Interviewer: Which surface of the target does this minibinder cover?

Designer: The target is a NUDIX domain-containing protein from Streptomyces. The binder's second and third helices cover a loop of charged and aromatic residues, the neighboring strands and the edge of a short helix. The structures and binding effects are all predictions, and they may be mistaken.

Interviewer: The target sequence is: MRAPGHPLTAALLLRDTAGRVLLLHPRDRTYWQLPGGLVEANESPRAAARREAREETGLDIEPGPLHVVEWVPARTAGRRGRLAFVFTAPTLTAGQIAGIRLQPEEIDAYQLVPPSRAHVLLHPRIAARLRRGPYYREAPFPERTHS

The starting binder, our first reference, is: NEIKKQFEELVEKIKKLMKEGKTADEAFRALRPELEAFAPKFVPGGDEASQLTVATRIVVMVFERYR

Predicted starting complex, target first:
């Protein structure tokens, strides 16, 4: 019998030399996102962050140290909570930014924005992850999701 | 004044979709052509990312304010 499993997500916090954050706009979504996605079977969160950034932007970025791992409780009964990883990365060069090639069927735009704008464009849960703090965090239990 | 009226009409359409149980993403998809046509009036001379920012932020704002 196998142990219970939880979904994992992984993302990269990519910045330019001015400290602006790279955000992607997934097609037909309201919030912007960090490069990232679900961790696949037999894939580490670090490997997933690298793979997703390459798929979404064409950039092959070796992830740096962990910025945060967050336990996110399930919003509804019968679903599983998850762990969300965010890794730092080396500062993007102008050449890397010029070489961004979006996956057009899934990502329709990108922008580099100051951190204050990133906090507005990202979903509040994701934006909260950008703050400095302990590596391990737990998201609040969603008692008000019904409202 | 004309821009303000158009904005208010968009807000009402978003509110209607929200009352019908649509998610913010579903509302954005349904109204995207109208939101994209409106966005340049709000940010004249803005690039595509700026116009998308306006378009998506209108929907998010309504959902946050009137949820």

Round one is A24P, in the binder's second helix. What does it do?

Designer: The alanine only grazes target T30. With proline, the design ranks about the same, so the reference stays. The ring rests more fully against T30, but that extra contact seems to be worth little.

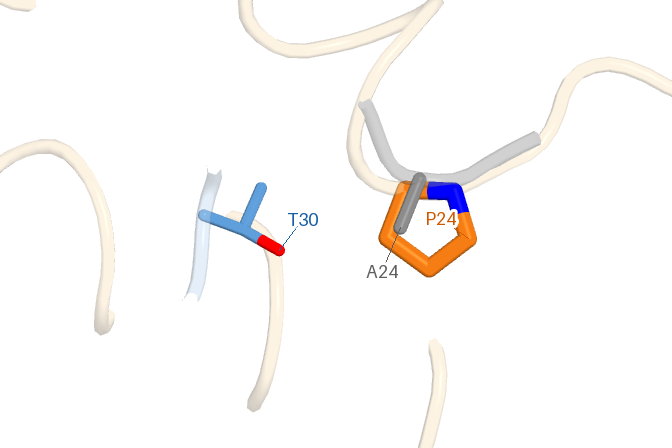
A24P beside target T30, with the old side chain gray, the new one orange and the target's residues blue. Throughout, dashed lines are the polar contacts of just the one model drawn; the discussion ignores those that don't recur across predictions.

Interviewer: What about R57V, in the third helix?

Designer: The arginine hydrogen-bonds to the backbone of target V120 and lies against V120 and L121. Predicted affinity is essentially unchanged, and the swap is left out. Valine just brushes V120, and binder T56 leaves target H25. However, binder L52 and T56 reach target W32, and the backbone of binder A24 bonds to target T30, which may offset the losses.

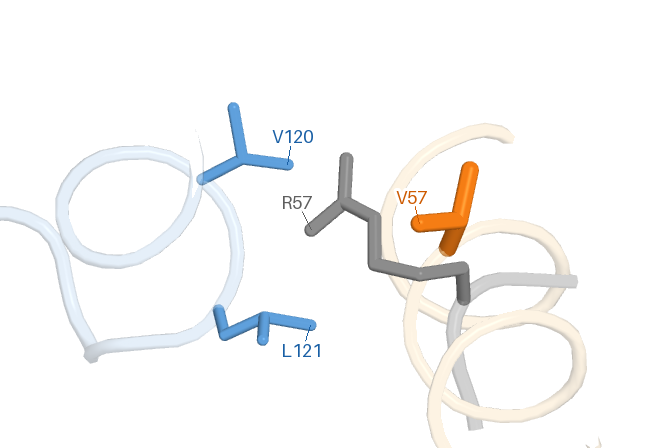
R57V with target V120 and L121.

Interviewer: And F28Q, in the second helix?

Designer: The phenylalanine nestles against target H25, D28, R29 and T30. The swap is predicted to weaken binding. Glutamine retains only T30, and contacts gained by binder A24 and T56 do not make up for it. A broad ring probably covers this loop better than a flexible polar chain.

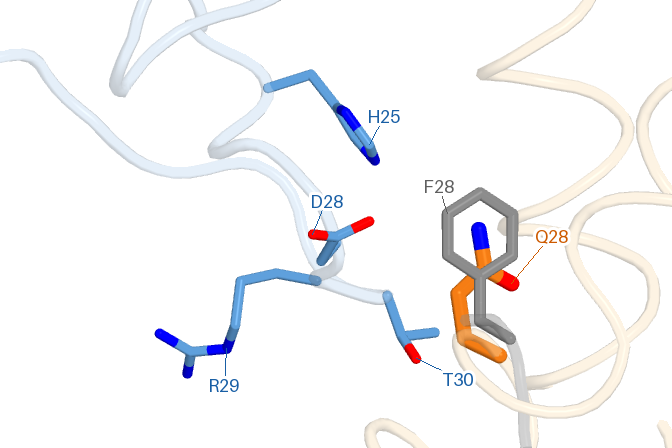
F28Q with target H25, D28, R29 and T30.

Interviewer: How does the pair R32K/V60F fare?

Designer: Binder R32 forms salt bridges with target D28 and D108, close to the like-charged R27, while binder V60 touches target Y31. This variant is far less likely to bind, by the model, and has no reliable placement. Lysine may span the acids poorly, or phenylalanine may crowd Y31; the two effects cannot be separated.

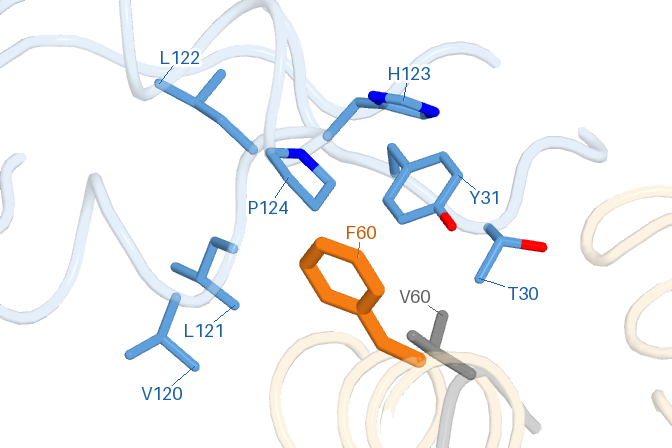
V60F with target T30, Y31 and V120 through P124.

Interviewer: Next comes L52F/V60I, both in the third helix.

Designer: The leucine sits against target H25, and the valine against target Y31. The pair ranks far worse, and the model cannot settle on a bound arrangement. Both swaps add bulk, so crowding is plausible, but this round cannot say where.

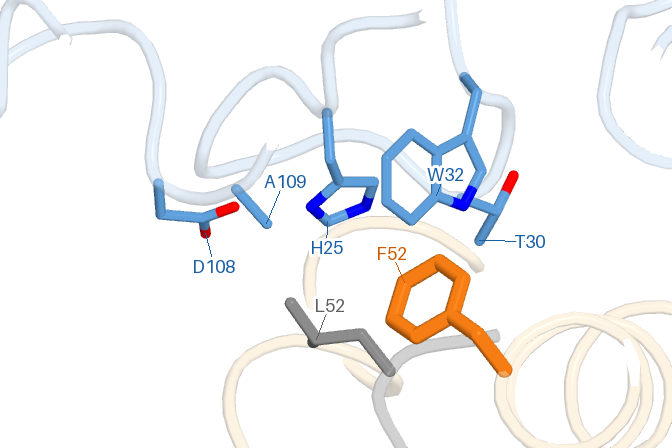
L52F with target H25, T30, W32, D108 and A109.

Interviewer: What happens with L52F alone?

Designer: Replacing just that leucine beside target H25 leaves predicted affinity much lower, again without a trustworthy structure. So L52F is enough to account for the previous result, and V60I remains unjudged. The space by H25 probably suits leucine's shape better than a rigid ring.

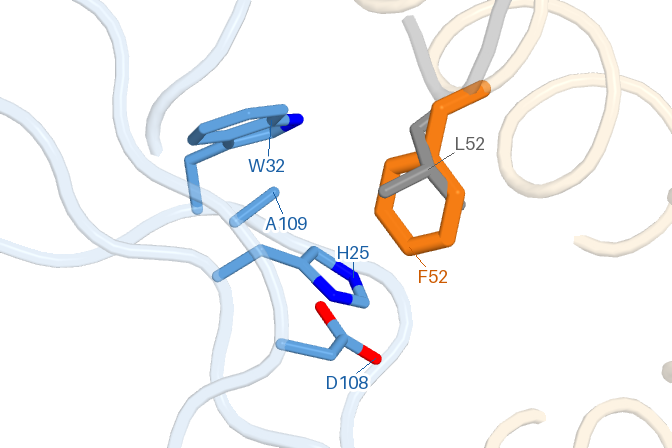
L52F with target H25, W32, D108 and A109.

Interviewer: Then F28H/A49R, one swap in each contacting helix?

Designer: Binder F28 covers target H25 and the loop from D28 to T30, and binder A49 sits against target Q111. Together the swaps are predicted to destabilize the complex severely, leaving no clear docking position. Histidine is smaller and more polar than phenylalanine, and arginine much longer than alanine. Either could be responsible.

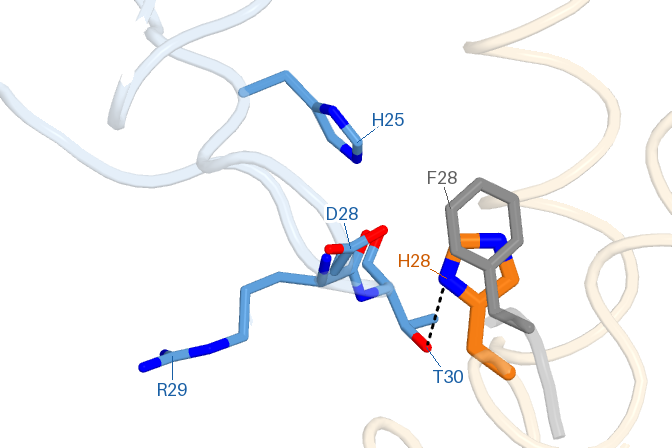
F28H with target H25, D28, R29 and T30.

Interviewer: And R29Q/A49R?

Designer: The binder's R29 leans on target D28, and its A49 on target Q111. This ranks far worse too, with the binder's position uncertain. Suspicion falls on A49R, common to both rounds, although removing a positive charge near D28 could also matter.

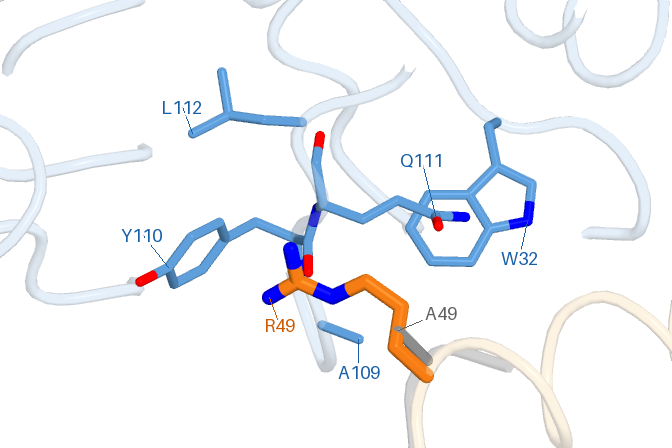
A49R laid onto the earlier design's pose, with target W32, A109, Y110, Q111 and L112.

Interviewer: What does R57A do?

Designer: It removes the arginine that touches target V120 and L121 and bonds to the V120 backbone. Predicted affinity is lower. Alanine makes no lasting contact with the target. Since valine is tolerated without that hydrogen bond, some nonpolar bulk here may matter more than the bond does.

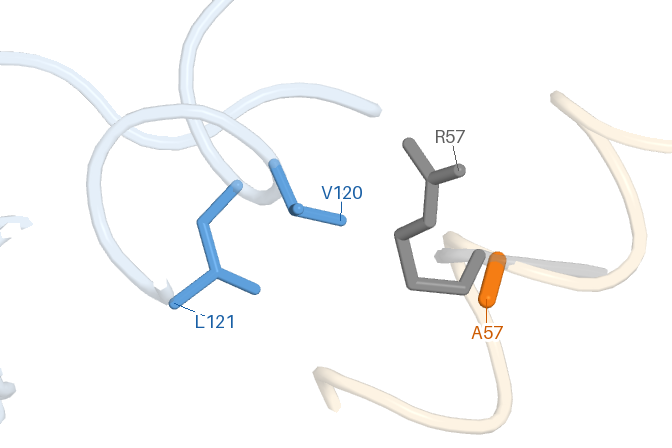
R57A with target V120 and L121.

Interviewer: Round ten is Q6M/E48R.

Designer: Binder Q6, in the first helix, has no regular contact with the target, and binder E48 only skims target D108. The pair is predicted to strengthen binding and becomes the reference. M6 stays off the interface, while R48 hydrogen-bonds to the backbone of D108. Exchanging a negative charge for a positive one beside an aspartate is a plausible reason, though neither swap is tested alone.

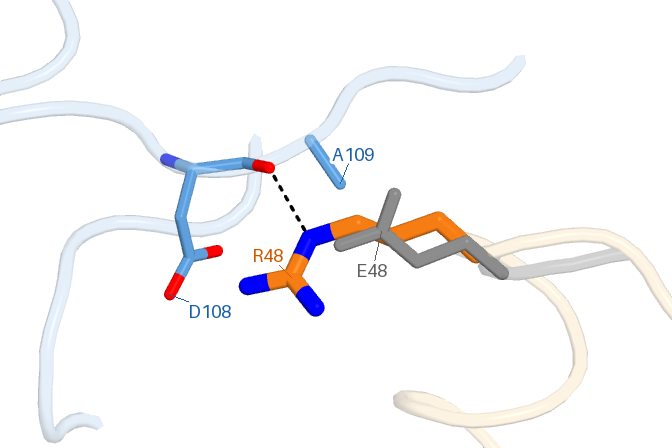
E48R with target D108 and A109.

Interviewer: What about A49R by itself, on this new reference?

Designer: With the alanine against target Q111 as the only change, the design is much less likely to bind, by the model. Arginine still touches Q111, so the contacts do not explain the drop. It may be too large for this spot, or poorly placed beside binder R48. Crowding would also fit the earlier pairs containing it.

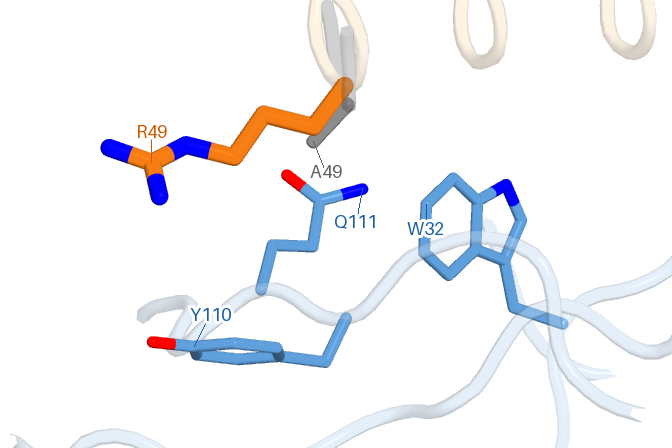
A49R with target W32, Y110 and Q111.

Interviewer: How about D25H/A49M?

Designer: Binder D25 makes a salt bridge with target R29 and hydrogen-bonds to the side chain and backbone of target T30. Binder A49 meets target Q111. Predicted affinity is far lower, and no dependable complex emerges. Histidine gives up the negative charge and methionine adds bulk at 49, so there are two possible causes.

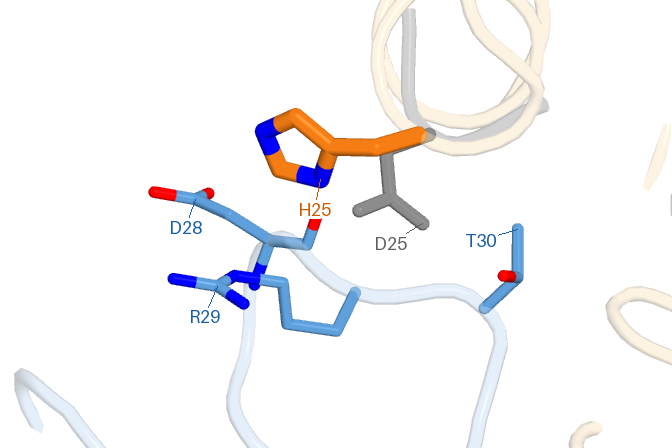
D25H with target D28, R29 and T30.

Interviewer: And D25W/R57E?

Designer: The aspartate holds target R29 and T30, whereas binder R57 scarcely reaches target V120 in this reference. The combination is predicted to weaken binding greatly, with no convincing fit. Tryptophan cannot reproduce the salt bridge, which looks the larger loss, but placing glutamate near nonpolar V120 may contribute.

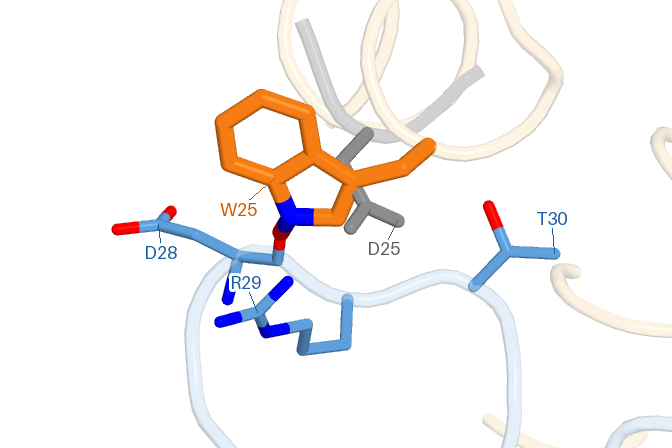
D25W with target D28, R29 and T30.

Interviewer: What comes of R29K/T56L?

Designer: Binder R29 touches target D28, and binder T56 touches target H25 and T30. The variant ranks far worse. Lysine keeps D28, and leucine keeps both partners while adding target W32, as binder L52 also does. But binder F28 loses target R29, and binder T53 loses its hydrogen bond to target Q111. The larger leucine may push the helices out of position, though the lysine cannot be cleared.

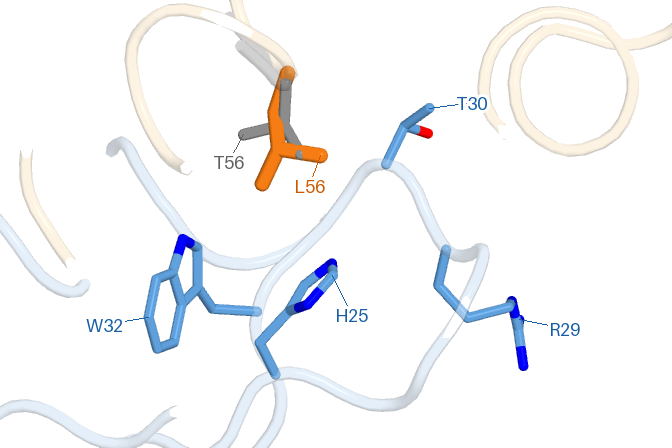
T56L with target H25, R29, T30 and W32.

Interviewer: Now R57V, on the reference carrying Q6M/E48R?

Designer: Here the arginine makes only glancing contact with target V120. This time predicted affinity is higher, and the swap joins the reference. Valine hardly touches V120 either, but the backbones of binder A24 and D25 bond to target T30, and binder L52 gains target W32, while binder T56 leaves target H25. Similar shifts bring no benefit in round two; the difference may be that the arginine now has no hydrogen bond to give up.

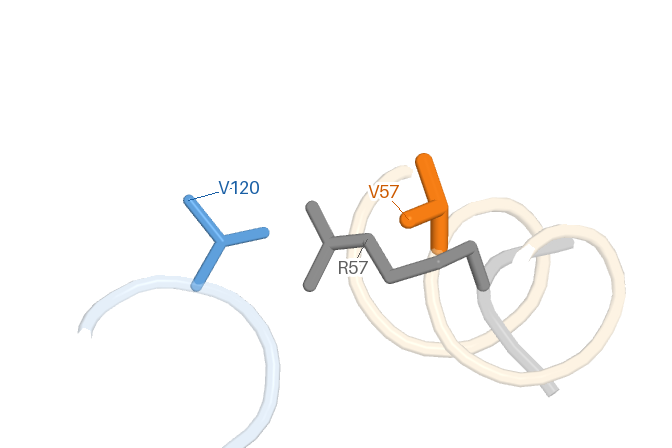
R57V with target V120.

Interviewer: And P40A/T53S?

Designer: Binder P40, in the second helix, makes no consistent target contact. Binder T53 hydrogen-bonds to target Q111 and rests on target L121. The pair is predicted to stabilize the complex, and both swaps are kept. Serine preserves the Q111 bond without the L121 contact, and A40 stays away from the target. Alanine may steady the helix, or serine may allow a closer fit, but the contacts do not settle it.

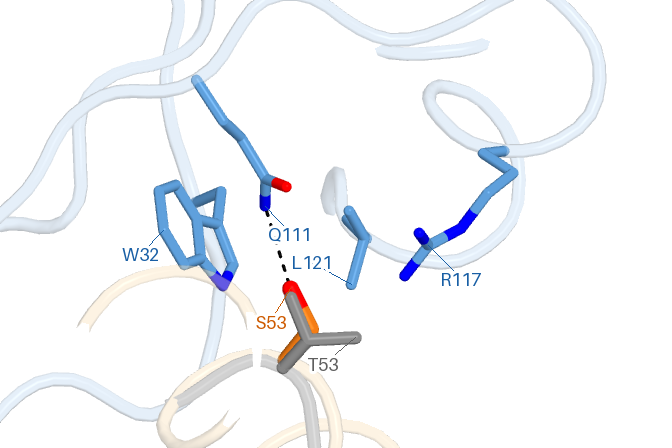
T53S with target W32, Q111, R117 and L121.

Interviewer: Which design comes out best overall?

Designer: That last one, carrying Q6M/P40A/E48R/T53S/R57V. It ranks far better than the start, and its interface is predicted with confidence.

Its sequence is: NEIKKMFEELVEKIKKLMKEGKTADEAFRALRPELEAFAAKFVPGGDRASQLSVATVIVVMVFERYR

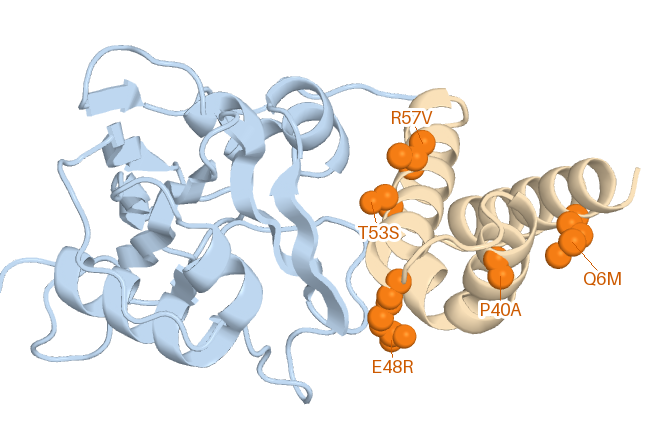
The whole final complex, with the target pale blue, the binder pale orange and side chains that differ from the start as orange spheres.

Interviewer: So what does this target want from a binder?

Designer: On the second helix, the predictions favor phenylalanine at 28 across target H25 and the adjoining loop. They also favor keeping binder D25 against target R29 and T30, binder R29 by target D28, and binder R32 between target D28 and D108, although those three are only changed in pairs.

On the third helix, they favor arginine at 48 near target D108, alanine at 49 and a small hydroxyl side chain at 53 beside target Q111, and leucine at 52 against target H25 and W32. In the best design, binder T56 hydrogen-bonds to target T30 and W32, and valines at 57, 59 and 60 provide compact nonpolar surface, the latter two meeting target T30 and Y31.

The clearest things to avoid are arginine at 49 and phenylalanine at 52, followed by glutamine at 28 and alanine at 57. Added bulk at 56 or 60 is suspect but not isolated. Overall, the predictions favor matched charges around the loop and modestly sized side chains where the third helix lies close to the target.